Target: large ribosomal subunit protein bL25 from Campylobacter jejuni subsp. doylei.

Target sequence: MLEGIVRESIGRKAAKALKRDGYLIANIYGKGLENINAAFKVNEFIKEVRKKTTLIFDVKVGSQTLSVVVVDYQKDPVTAELKHVDLKVAQKGVISKYMVPVKITGTAIGLKNKGVLIQSKRRLKVKCAAENLPNFFELDVSKLDVGDALLVRDIVVPAGVTMIDADRVAVVGVEKAR

Starting minibinder: GRSFLYDEMTPEERREMIEKALEKAKIIKKDGDLTLYEIPEKKAEELGEVLFVLVRDGKIIQPVGSFADDLLGYDPYSEEAYKQALEVFEALK

Modelled complex:
Amino acid sequence: MLEGIVRESIGRKAAKALKRDGYLIANIYGKGLENINAAFKVNEFIKEVRKKTTLIFDVKVGSQTLSVVVVDYQKDPVTAELKHVDLKVAQKGVISKYMVPVKITGTAIGLKNKGVLIQSKRRLKVKCAAENLPNFFELDVSKLDVGDALLVRDIVVPAGVTMIDADRVAVVGVEKAR
Amino acid sequence: GRSFLYDEMTPEERREMIEKALEKAKIIKKDGDLTLYEIPEKKAEELGEVLFVLVRDGKIIQPVGSFADDLLGYDPYSEEAYKQALEVFEALK
Repeated sequence: MLEGIVRESIGRKAAKALKRDGYLIANIYGKGLENINAAFKVNEFIKEVRKKTTLIFDVKVGSQTLSVVVVDYQKDPVTAELKHVDLKVAQKGVISKYMVPVKITGTAIGLKNKGVLIQSKRRLKVKCAAENLPNFFELDVSKLDVGDALLVRDIVVPAGVTMIDADRVAVVGVEKAR
Repeated sequence: GRSFLYDEMTPEERREMIEKALEKAKIIKKDGDLTLYEIPEKKAEELGEVLFVLVRDGKIIQPVGSFADDLLGYDPYSEEAYKQALEVFEALK
């Protein structure tokens, strides 16, 4: 379980000092909750995120254990170092919006017909309670030939999940090579 | 930094960025006109976790990456991406 600290000092100087000590700045918030200004050892955060297989993961800050989802982050544009994350608390029964990744499987037959695979959407917007949040949508592209596509409407949406992206939006397809 | 919602780079923008990244990529396998490249980790993060690229006749035919569950440019499924890239390569050679 990833452990973080509750920040006592807030502001540019305090944030800079924490970053020098190898900390990632985090805001933790949710419906009906006061925001928690937190920090995590950046290397521990990356290590934990790399091994997780779910969108929701647990963190311990102060005396609290919270289940959270990463909903935004910022990196230094020069060094690519992770500087800040926004963590939304996964609250049972609370309907929220999430971005769910798309997992492509199979080998499209159109690739043998001088096609190329074009993925227009890597994540899809959904509305659901945390307990119903899928970790990914799996799309098998095996039957796609040149000119074929899978649309949002072609995705099997689990019970308790509402797809927000429009039905006619293309997710992945095969186009003729240029 | 790139926000979670802003990661919807257009396919054309992504293709152009991948083409530049291929200048520094490693060749993993090659069979005739079909080549499998590995993208350096820092470039993969900029491309929305594009880890491997299949190229035929100098044209990108499929970028292969993690599904975007890491949200931070890290991929807990990089072994799956490699396996998928190899499966597509073997199917096309």

Nothing here is measured; all structures and outcomes are computed predictions.

## Design 1

Should E49G, V64I and L71F be made, recognition of the target is predicted to improve slightly. Binder Leu71 touches only target Val70, whereas the larger Phe71 also reaches Tyr73 and Leu82. Binder positions 49 and 64 make no lasting contact, so fuller coverage of this hydrophobic patch is the likeliest explanation, though it is not isolated. This becomes the current lead.

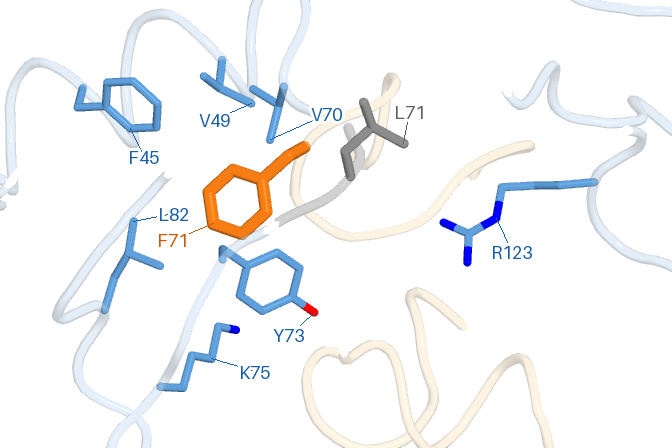
L71F near target Val70, Tyr73 and Leu82, with the old side chain gray, the new one orange and target residues blue. The close-ups each come from a single predicted structure, whose polar contacts are dashed; the discussion ignores those that don't recur across predictions.

## Design 2

Checked in silico, P76D with K83E looks like a binder upgrade. Binder Pro76 grazes target Arg50, and Asp76 also brushes Lys51 and Thr53; binder position 83 stays off the interface. Nearby, binder Gly73 and Tyr74 gain backbone hydrogen bonds to target Lys52 and Arg50. Trading rigid proline for an acid may help the loop settle against this basic stretch. Both edits carry forward.

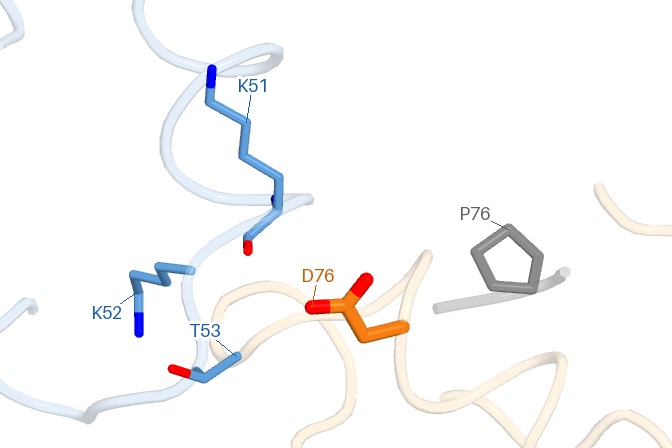
P76D beside target Lys51, Lys52 and Thr53, with the old binder overlaid on the new pose.

## Design 3

Following Y74D and D75R, the modelled complex shows impaired binding. Binder Asp74 gains a salt bridge to target Arg50 but loses tyrosine's backbone hydrogen bond. Binder Arg75 gives up all of Asp75's contacts with that arginine, including a salt bridge and another backbone bond, and the binder shifts. Moving the acid along by one apparently cannot replace this arrangement. The current lead stands.

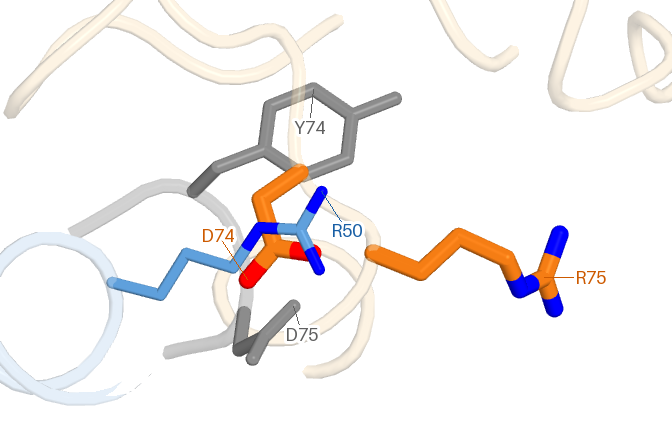
Y74D and D75R at target Arg50, with the old binder overlaid on the new pose.

## Design 4

Computed against the current lead, F71P with G73A is negative for binding. Binder Pro71 still meets the hydrophobic patch but loses target Val49 and a backbone hydrogen bond to Lys52, while binder Ala73 still bonds to that lysine. Both edits restrict the backbone, which may explain why the binder sits differently. Neither is kept.

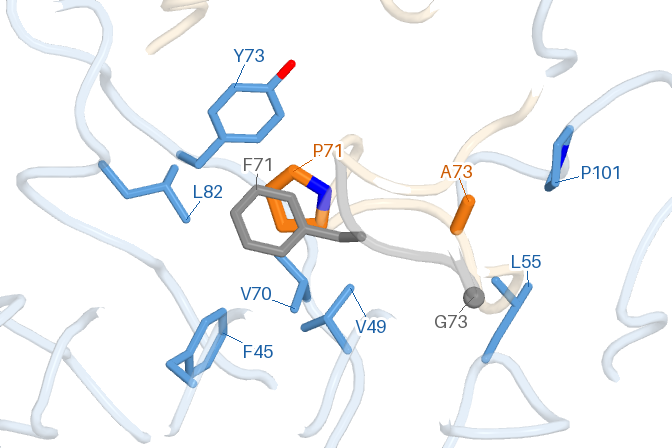
F71P and G73A with target Val49, Val70, Tyr73 and Leu82.

## Design 5

Should S3E, K59E and F71L be made, recognition is expected to deteriorate. Binder Ser3 hydrogen-bonds to target Asp72; Glu3 puts a like charge beside it and bonds to target Gln74 instead. Binder Leu71 leaves the hydrophobic patch for target Leu55, Met99 and Arg123. These changes may outweigh the new salt bridge from binder Glu59 to target Arg178. The edits are dropped.

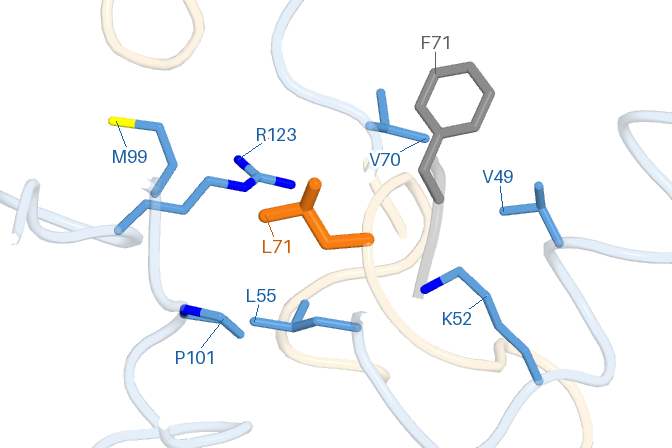
F71L among target Leu55, Val70, Met99 and Arg123.

## Design 6

Checked in silico, G73P, Y74K and D76K look like a slight upgrade. Binder positions 73 and 74 lose their backbone bonds to target Lys52 and Arg50, but Lys74 bonds to the backbone of target Val49, and binder Lys76 rests against target Thr53. Binder Leu72 moves onto target Ile46 and Arg50, and binder Tyr77 bonds to target Thr53. This repacking may offset placing a positive charge near target Lys52. This becomes the current lead.

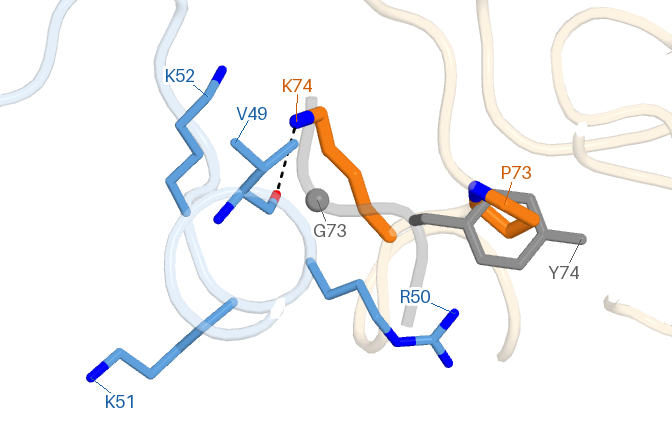
Y74K and G73P beside target Val49, Arg50, Lys51 and Lys52.

## Design 7

Following D7W, A68D and F71W, predicted binding is severely impaired. The binder cannot be placed reliably, so only the old contacts offer clues. Binder Asp7's salt bridges to target Arg122 and Arg123 are impossible for tryptophan, and Trp71 may be too bulky for its patch. Binder Ala68 makes only glancing contacts. The blame cannot be divided, and all three edits are discarded.

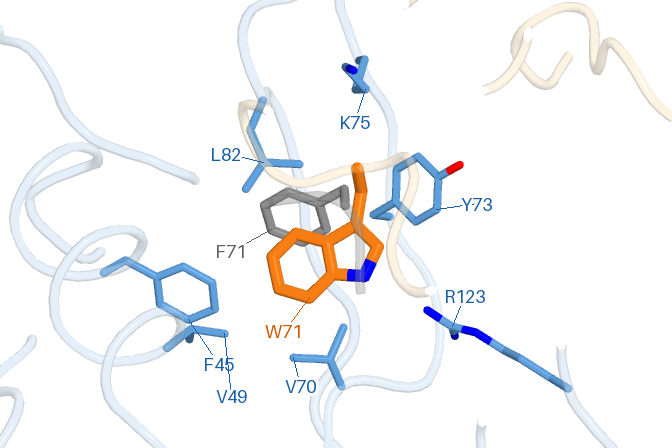
F71W with target Phe45, Val70, Tyr73 and Leu82.

## Design 8

Computed against the current lead, F4R, F71M and K74Y are about flat for binding. Binder Arg4 loses phenylalanine's hold on target Val70 through Tyr73 and Arg123. Flexible binder Met71, however, adds target Phe45, Val49 and Val70, binder Tyr74 lies against target Val49 and Lys52, and binder Arg2 pairs with target Asp72. Gains and losses may cancel, and the current lead stays.

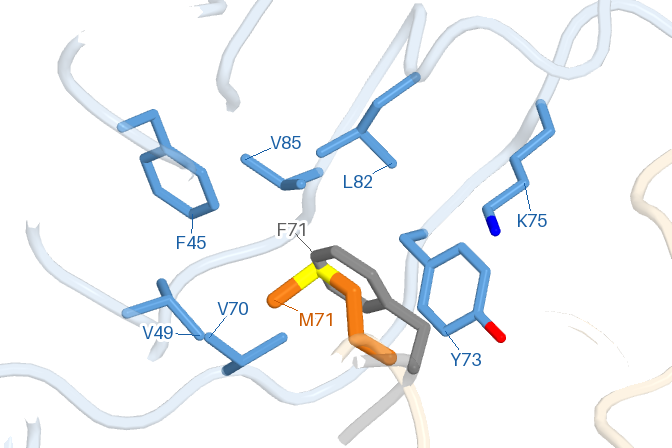
F71M among target Phe45, Val49, Val70, Tyr73 and Leu82.

## Design 9

Should E45A, K59Q and P63E be made, predicted recognition continues essentially unaltered. Binder Ala45 forfeits a salt bridge to target Lys75. In possible compensation, binder Gln59 sits more snugly than lysine, against target Val116, Ala177 and Arg178. Binder Glu63 only skims target Arg122. None carries forward.

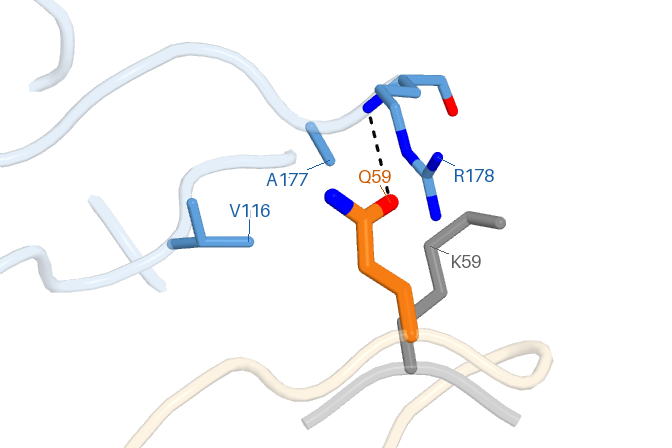
K59Q beside target Val116, Ala177 and Arg178.

## Design 10

Checked in silico, S3V, P73W and Q84L look like a downgrade. Nonpolar side chains cannot make the hydrogen bonds from binder Ser3 to target Asp72 or from binder Gln84 to the backbone of target Ile104. Binder Trp73, like proline, hardly reaches target Arg50, so its bulk seems to offer little in return. The current lead stands.

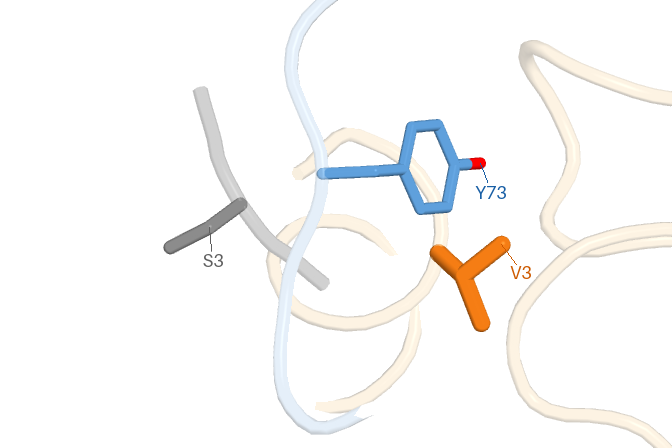
S3V at target Tyr73, with the old binder overlaid on the new pose.

## Design 11

Following F4G, E41F and K74F, the modelled complex shows roughly unchanged binding. Binder Gly4 loses contact, and Arg2 again pairs with target Asp72, perhaps compensating. Binder Phe41 trades a salt bridge with target Arg50 for packing, while binder Phe74 leans on target Lys52 without lysine's repulsion or its bond to target Val49. The edits are not kept.

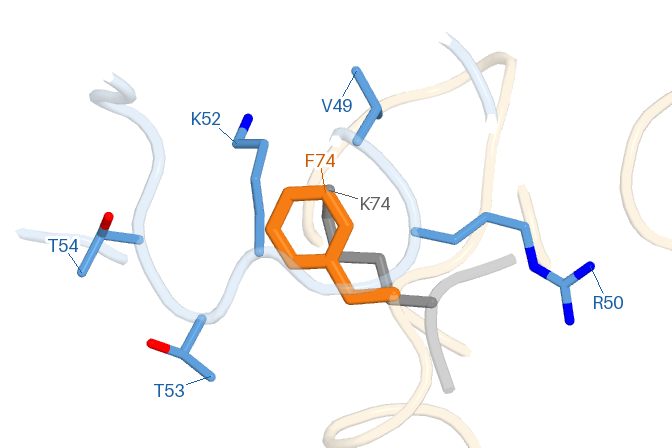
K74F near target Val49, Arg50 and Lys52.

## Design 12

Computed against the current lead, S3E, D69S and F71P are negative for binding. Binder Glu3 holds target Asp72 only through a backbone bond, binder Ser69 loses aspartate's salt bridge to target Lys52, and binder Pro71 gains target Val70 but loses Leu82. Any of these could contribute, and all are dropped.

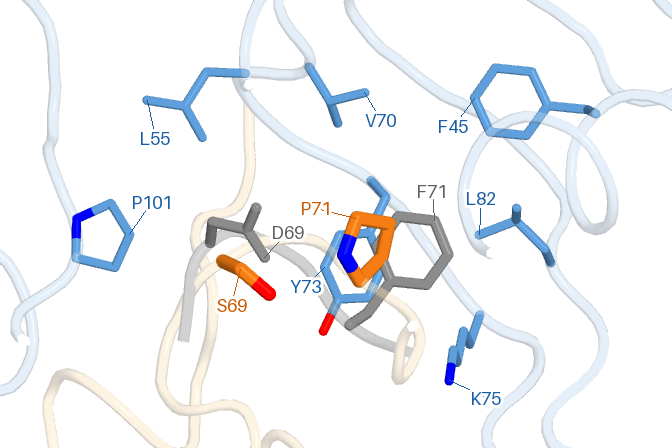
F71P and D69S near target Leu55, Val70, Tyr73, Leu82 and Pro101.

## Design 13

Should R56W, Q84L and A91S be made, recognition is expected to stay about the same. Binder Trp56 and Leu84 lose hydrogen bonds to the target backbone at Leu111 and Ile104. In exchange, Leu84 contacts target Thr105 and binder Ser91 gains a backbone bond to target Lys112. Neither lost bond appears essential. The current lead stays.

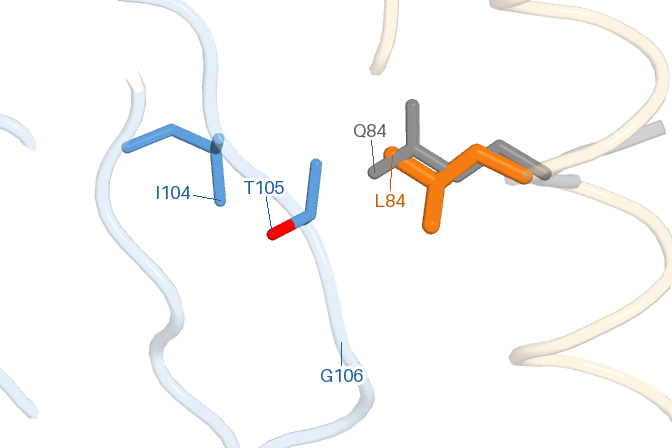
Q84L beside target Ile104, Thr105 and Gly106.

## Design 14

Checked in silico, E41R with I61A looks like a downgrade. Binder Arg41 turns a salt bridge with target Arg50 into a meeting of like charges. Binder Ala61 keeps its backbone pairing with target Leu117 but loses isoleucine's contact with target Val116. Repulsion, lost packing or both may be responsible, and neither edit is kept.

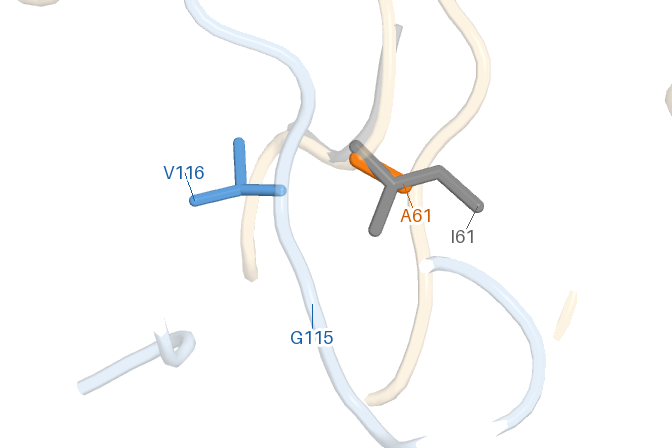
I61A beside target Gly115 and Val116.

## Final design

Design 6 is the best overall and is predicted to bind far better than the start. It carries E49G, V64I, L71F, G73P, Y74K, K83E and P76K, the last by way of Asp76.

Final sequence: GRSFLYDEMTPEERREMIEKALEKAKIIKKDGDLTLYEIPEKKAEELGGVLFVLVRDGKIIQPIGSFADDFLPKDKYSEEAYEQALEVFEALK

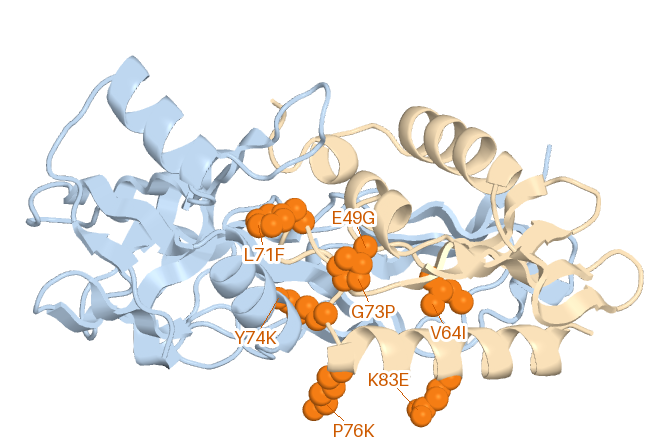
The final complex, with the target pale blue, the binder pale orange and side chains that differ from the start as orange spheres.

## What the target wants

Because every design combines edits, preferences at single positions are inferences. The predictions favor a sizeable hydrophobic side chain at binder position 71, against target Tyr73 and Leu82. Phenylalanine fits and methionine seems tolerated, while designs with leucine, proline or tryptophan fare worse. Binder Ile61, Phe67, Leu72 and Leu92 supply further nonpolar contact.

They also favor acids facing the target's basic residues: binder Asp7 at target Arg122 and Arg123, binder Asp69 at target Lys52, and binder Asp75 at target Arg50. Arginine at binder position 41 or 75, where acids pair with Arg50, is best avoided, as is trimming Ile61 to alanine.

Small, polar serine looks preferable to glutamate or valine at binder position 3, although its hydrogen bond disappears in other designs at no net cost. Binder positions 4, 45, 56 and 84 appear more forgiving, and position 74 accommodates lysine or an aromatic ring.